User: The target is a kinase-like domain-containing protein from Cantharellus anzutake.

Target sequence: MPYCRSQSPSSFSQHLAREMKVWGRLRHENIARLYGYIAKVKENVLTAGFVSPWCQNGTITTYLKSNPRADRFTLFRDVSCGLRYLHTHEPPIVHGDIKPDNVVIGDNERALITDFGLSKIMDGVKTGQTSTNFAISGSPRYMAPELMRDTDGKPLRTPKSDIWAYGCTSMQILVDKPPYAEKNNLQVFHCLLGGQSPYDWDLNVEYELVFSMCCHQEPSDRPTIGAVVEKLAFSRE

Starting minibinder sequence: MRRYRVRRRVHVRYGGRLRSADADVDVEEDDDGDLDVDVDTDDLEPVEREFAAEDGDRRLRRRFYSIYVE

Computed backbone of the complex, before any changes:
């Protein structure tokens, strides 16, 4: 590790505090409020987390199970609008963990992205680097394939890896099936390494065409979130 | 600027587990009604015991929670 200065828990906590304060100022109808955060070290255990309002409707998965006739188009469009808000910052804010568990339904029955930045914060703790420098952790099911295959250096979460995860999440909202539906996590790793698509797309369906473009193997071939929002706005049934 | 401490129902998610408890919450409210909320995690027992074993191969153990306040 080239970093030569010792890290103290209090200075690292101040770094996290500054980043989370910026995040706490975000205001968008499809972004969950951040009330605050915790970050403390006690007896060699880092405890970190963020505080947000409780959403009684639960996650999008729970909500759709209880409301199978909900307007699914509105919900995955809501997620795209929230993600556009993040990606249009300068520099872009990468969520880093888009998945149905991190989409909650507010009292107005609209979708809210929550728990964003969490993976980046935990990855940064490991190295003591800036918030944009992180290592990969967690379940692979919604992770873009390039995050699994780069062995020459630490792969970085990017706006394009968010787009892959958005495509998977939105397809799951549409069809109630997770990416790689019948596979366990180990099998999903093998599918990602093998270049297998997360779904069998019906490219004659406009929404599925958009989501398939989000899940292109090559990150540079994936659309921007702005292009996704535009395509969804003109896709009416 | 208003500051106050209240007891609230909180819901804590770690991994796939959700637990609910009452905890003290410090609230700062600005003139626009925006809230800044801090939760005393020492009241959230025994979450550390359930999760520490899974992360025990590292020098600095890490726990991350999502905390939702009613």
């Amino acid at each position: 590790m080239p970093y030569c200065r010792s890290q103290s828990p209090s200075s690292f906590s101040q770094h996290l505090a500054r980043e989370m304060k910026v995040w706490g100022r975000l205001r968008h109808e499809n972004i969950a409020r951040l009330y605050g955060y915790i970050a403390k070290v006690k007896e060699n255990v880092l405890t970190a987390g963020f505080v947000s309002p409780w959403c009684q409707n639960g996650t999008i998965t729970t909500y759709l199970k209880s409301n199978p006739r909900a307007d699914r188009f509105t919900l995955f469009r809501d997620v795209s609008c929230g993600l556009r808000y993040l990606h249009t910052h300068e520099p872009p804010i990468v969520h880093g963990d888009i998945k149905p568990d991190n989409v909650v339904i507010g009292d107005n029955e609209r979708a809210l992205i929550t728990d964003f930045g969490l993976s980046k914060i935990m990855d940064g703790v490991k190295t003591g680097q800036t918030s944009t420098n992180f290592a990969i952790s967690g379940s692979p099911r919604y992770m873009a394939p390039e995050l699994m295959r780069d062995t020459d250096g630490k792969p970085l979460r990017t706006p394009k890896s968010d787009i892959w995860a958005y495509g998977c999440t939105s397809m799951q909202i549409l069809v109630d099936k997770p990416p790689y539906a019948e596979k366990n996590n180990l099998q999903v790793f093998h599918c990602l390494l093998g270049g297998q698509s997360p779904y069998d797309w019906d490219l004659n369906v406009e929404y599925e065409l958009v989501f398939s473009m989000c899940c292109h193997q090559e990150p540079s071939d994936r659309p921007t979130i702005g292009a996704v929002v535009e395509k969804l706005a003109f896709s009416r049934e | 600027m208003r500051r106050y401490r209240v007891r609230r129902r909180v819901h804590v998610r770690y991994g796939g587990r959700l637990r609910s408890a009452d905890a003290d919450v410090d609230v700062e409210e600005d003139d626009d009604g925006d809230l800044d909320v801090d939760v005393d995690t020492d009241d959230l027992e025994p979450v550390e015991r359930e999760f520490a074993a899974e992360d025990g191969d590292r020098r600095l153990r890490r726990r991350f929670y999502s905390i939702y306040v009613e």

Advisor: All structures and binding outcomes here are predictions from modeled complexes, not measurements.

User: What does H11R/V69I do to the binder?

Advisor: Predicted affinity decreases. In the parent sequence, H11 rests against target W54, and V69 forms backbone hydrogen bonds with target S52 and W54. The variant has no reliable pose, and neither replacement can be singled out.

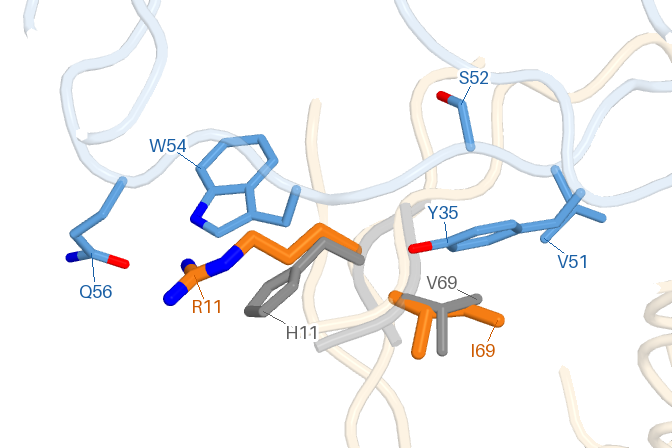
V69I and H11R near target S52 and W54, with old side chains gray, new ones orange and target residues blue. These views use one predicted model apiece and draw its polar contacts as dashes; only those that persist from model to model count as bonds in the text.

User: What about Y68R?

Advisor: It lowers predicted affinity. Y68, on the binder's fourth strand, lies against target W54 and hydrogen-bonds to target D115. Arginine could in principle pair with that aspartate, but the modeled complex is too uncertain to explain the loss.

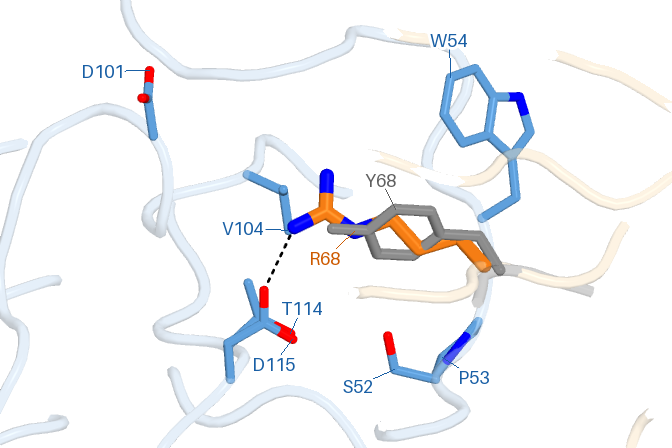
Y68R near target P53, W54 and D115.

User: And H11R/S66T?

Advisor: Predicted affinity decreases, again without a dependable pose. Binder S66 hydrogen-bonds to target D115, and threonine keeps a hydroxyl while adding a methyl group. Either that bulk or H11R could be responsible.

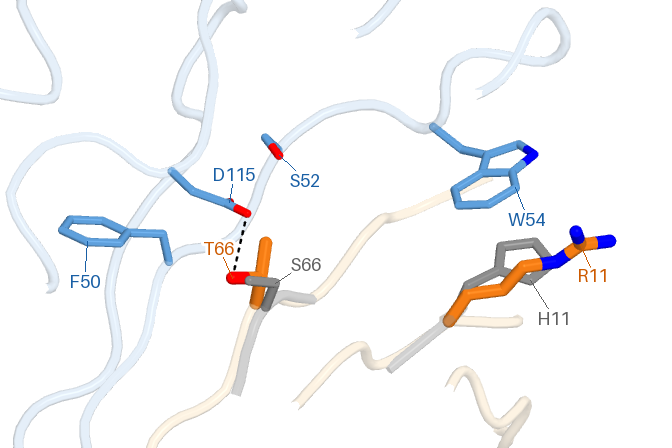
S66T and H11R near target F50, W54 and D115.

User: How does L60R/F64L/Y68R fare?

Advisor: Predicted affinity increases, and this becomes the parent sequence. R68 lies against target P53 and W54 and forms a salt bridge with D115. L64 keeps phenylalanine's contacts with target A48, L118 and M122, but not G49 or F50. Loop residue R60 only grazes target V45, where leucine covered N44 through L46. Binder E45 also gains a salt bridge to target K42. Since Y68R alone is unfavorable, the credit belongs to the combination.

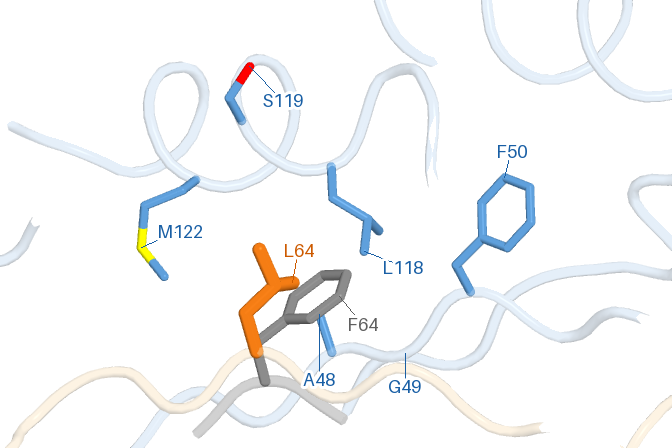
F64L near target A48, F50, L118 and M122.

User: What happens with T41W?

Advisor: There is a large increase in predicted affinity, and W41 is carried forward. In the binder's helix, threonine touches target I38, whereas tryptophan spreads across I38, K40 and T47. Its broad ring probably buries more nonpolar surface. Binder L64 also reaches target I121, and binder I67 reaches target G49.

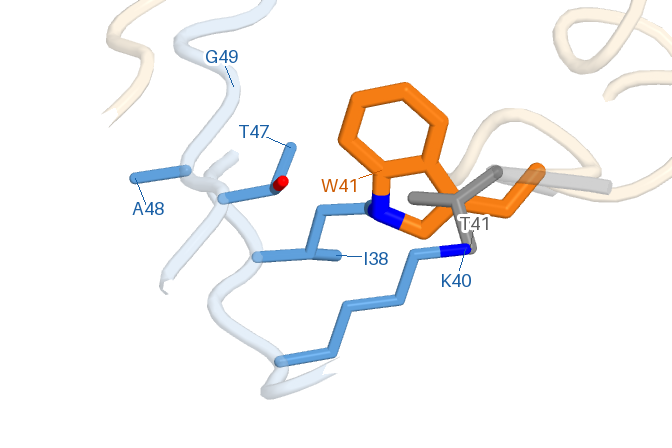
T41W near target I38, K40 and T47.

User: What about H11R/R68Y?

Advisor: Predicted affinity decreases sharply, with no trustworthy pose. Tyrosine cannot reproduce R68's salt bridge to target D115, which may matter, but H11R is a recurring suspect too.

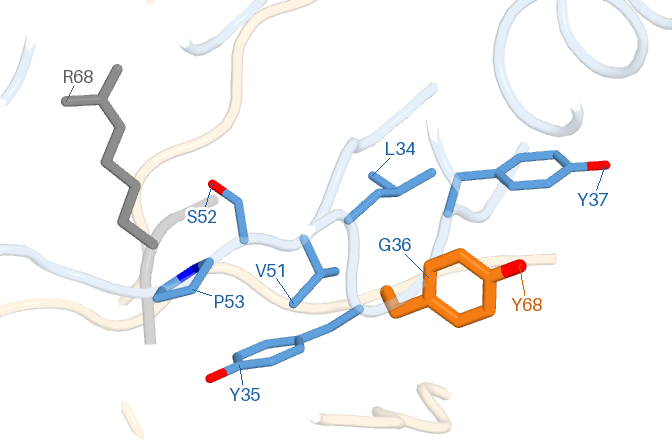
R68Y overlaid on the parent complex, near target Y35, V51 and P53.

User: And L35K?

Advisor: This brings a large decrease in predicted affinity. L35, on the binder's third strand, sits against target Y35. The variant cannot be placed with confidence, but a charged lysine plausibly suits that aromatic contact less than leucine does.

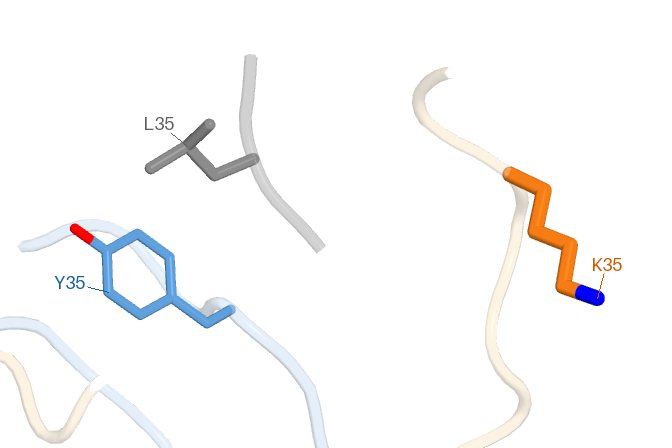
L35K overlaid on the parent complex, beside target Y35.

User: What does L18K/L35I/I67V do?

Advisor: Predicted affinity decreases greatly, and the binder shifts position. I35 still meets target Y35, but K18 loses leucine's light touch on target W54. V67 retains neither isoleucine's contacts with target G49 and V51 nor its backbone bonds to F50 and S52. Disrupted strand pairing may explain the loss, though no replacement is isolated.

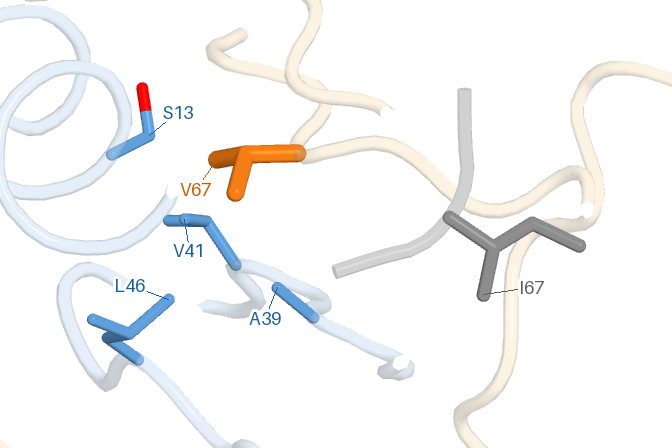
I67V in overlaid binders, near target A39, V41 and L46.

User: How about L64H?

Advisor: Predicted affinity is about unchanged, so the parent sequence stays. The more polar histidine keeps target L118 and M122 but loses A48 and I121. Binder R62 gains a hydrogen bond to target M122's backbone, while contacts with target Y35 and binder R13's salt bridge to target D115 drop away. The contacts don't clearly explain the even result.

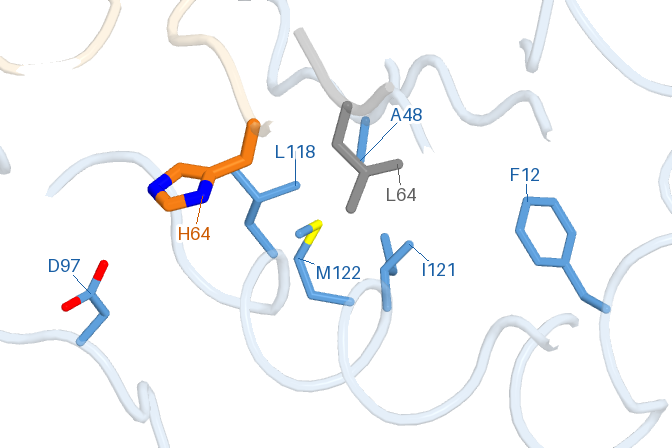
L64H near target A48, L118, I121 and M122.

User: And L35V/E48F?

Advisor: Predicted affinity increases, making this the parent sequence. V35 preserves the contact with target Y35. In the binder's helix, glutamate only brushes target K40 and T47, while phenylalanine settles on I38 and T47. It likely adds nonpolar burial on the patch that binder W41 also covers.

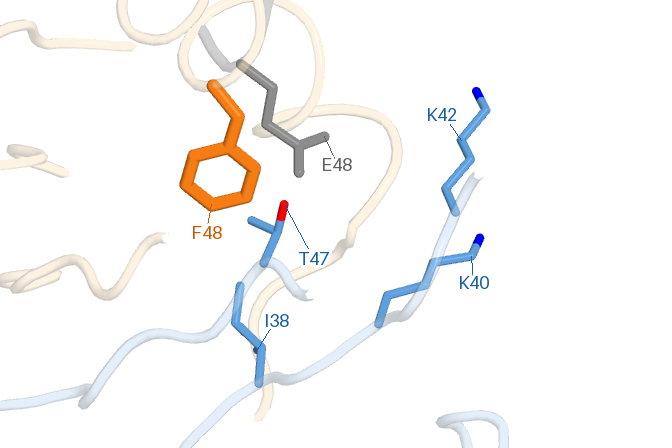
E48F near target I38, K40 and T47.

User: What does F48E do on its own?

Advisor: It causes a steep decrease in predicted affinity. Glutamate holds no stable contact where the ring met target I38 and T47, the binder moves, and its E45 loses the salt bridge to target K42. This supports F48 as the useful half of L35V/E48F.

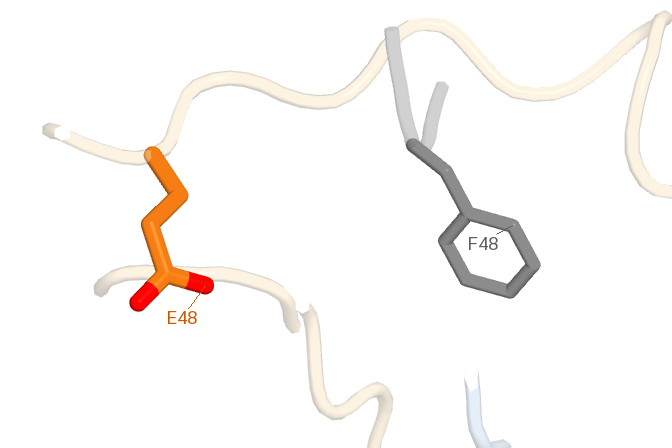
F48E in overlaid binders, with no target residue near enough to draw.

User: What about D36I/V39Y/I67W?

Advisor: Predicted affinity decreases markedly, and no convincing pose emerges. Binder D36 only skims target Y35, but binder V39 and I67 both rest on target V51, with I67 also pairing backbones. Large rings may crowd this area, though the individual effects are unknown.

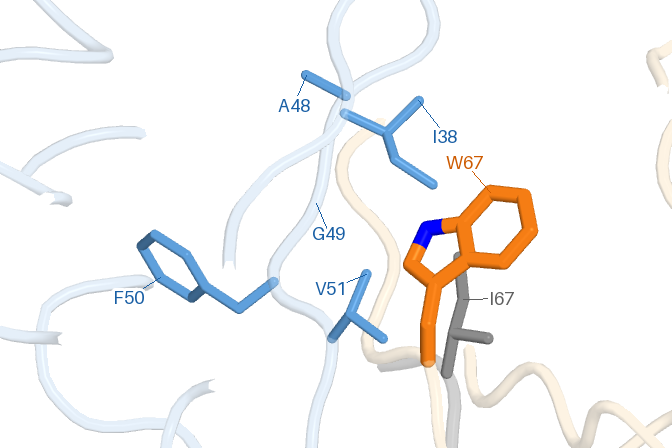
I67W near target I38, G49, F50 and V51.

User: How does L18E/V35L/W41T compare?

Advisor: Predicted affinity holds roughly steady, and the parent sequence is kept. E18 has less contact with target W54 than leucine, L35 still meets target Y35, and T41 keeps target I38 but loses K40 and T47. New bonds from binder H11 to target W54 and binder D42 to target K40 may compensate. With F48 present, W41 appears dispensable here.

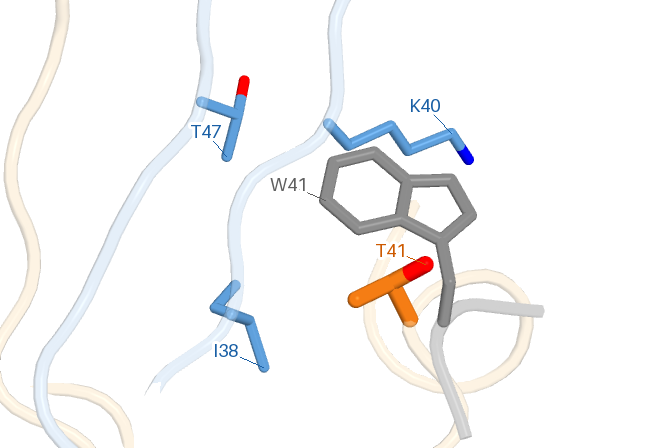
W41T near target I38, K40 and T47.

User: And W41T/F48E?

Advisor: The decrease in predicted affinity is large, and the pose becomes uncertain. Both rings covering target I38 and T47 are gone, which fits a need for aromatic bulk there, although F48E alone is already very costly.

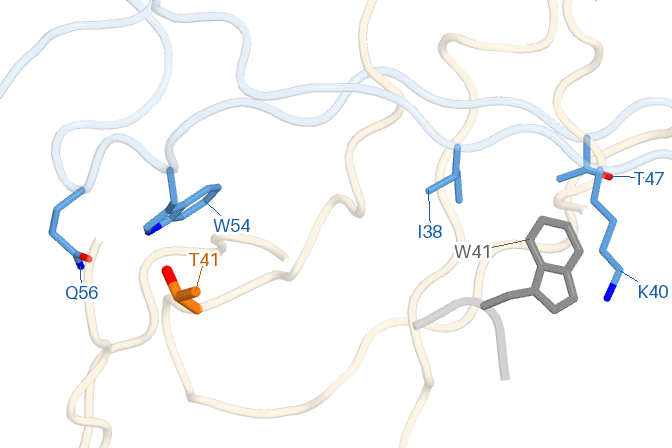
W41T overlaid on the parent complex, near target I38, K40 and T47.

User: What does V35L do alone?

Advisor: It leaves predicted affinity essentially level, so V35 stays. Both side chains lie against target Y35, though binder L64 loses target I121. With F48 in place, either aliphatic residue seems adequate.

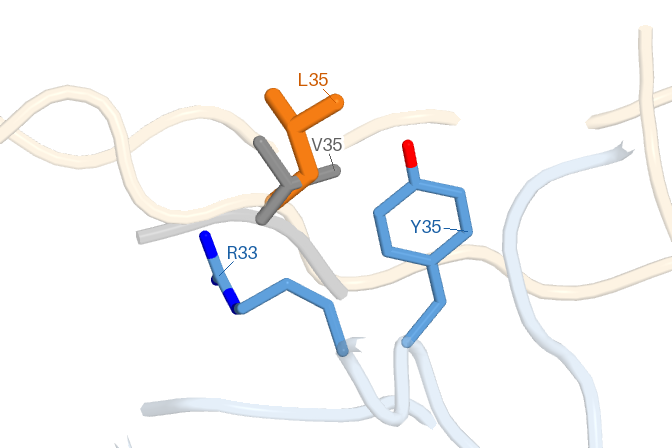
V35L near target R33 and Y35.

User: What about D34E?

Advisor: Predicted affinity barely changes, and D34 is retained. The longer glutamate keeps the salt bridge to target R27 and adds another to R33. Greater flexibility or solvent exposure may offset the extra pairing.

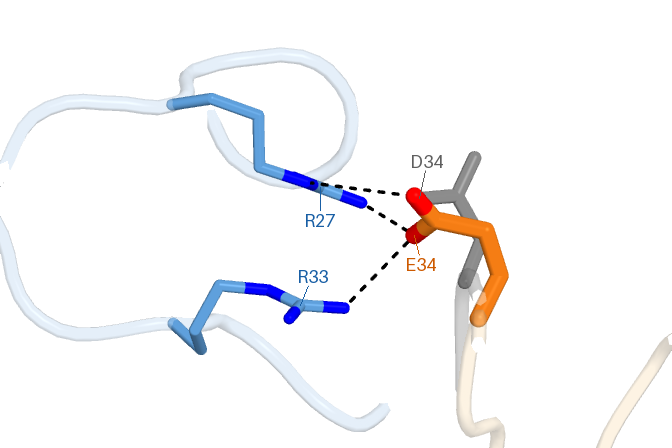
D34E near target R27 and R33.

User: Which design is best overall?

Advisor: It carries L35V/T41W/E48F/L60R/F64L/Y68R, and its predicted affinity is far above that of the start, with a confidently modeled interface.

Final sequence: MRRYRVRRRVHVRYGGRLRSADADVDVEEDDDGDVDVDVDWDDLEPVFREFAAEDGDRRRRRRLYSIRVE

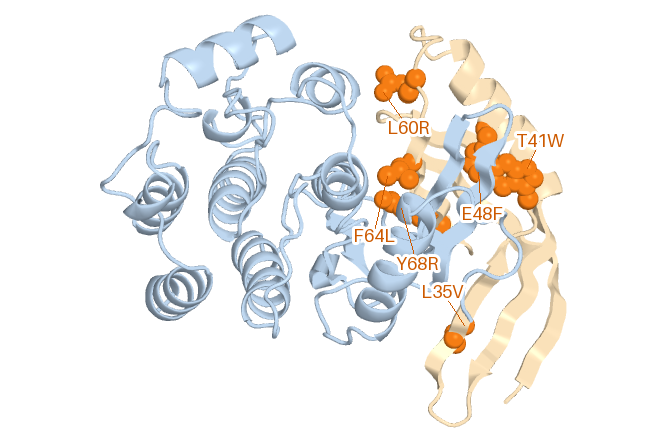
The final complex, with the target pale blue, the binder pale orange and changed side chains as orange spheres.

User: What does this target want from a binder?

Advisor: The predictions favor backbone pairing of binder residues 61 to 69 along target L46 to W54, and of binder V37 with target Y35. They favor aromatic cover of target I38 and T47, from binder F48 especially, with W41 alongside.

Binder position 35 suits valine or leucine against target Y35, and position 64 takes leucine, or histidine, against target M122. The best model keeps binder V39 and I67 on target V51, H11 on W54, and S66 and R68 bonded to D115, though R68 is favorable only in combination. Acidic binder residues 34 and 45 pair with target R27 and K42.

The predictions disfavor lysine at binder position 35 and reverting F48 to glutamate. Variants containing H11R or replacing I67 also fare poorly, but always alongside other replacements, so those cautions are less certain.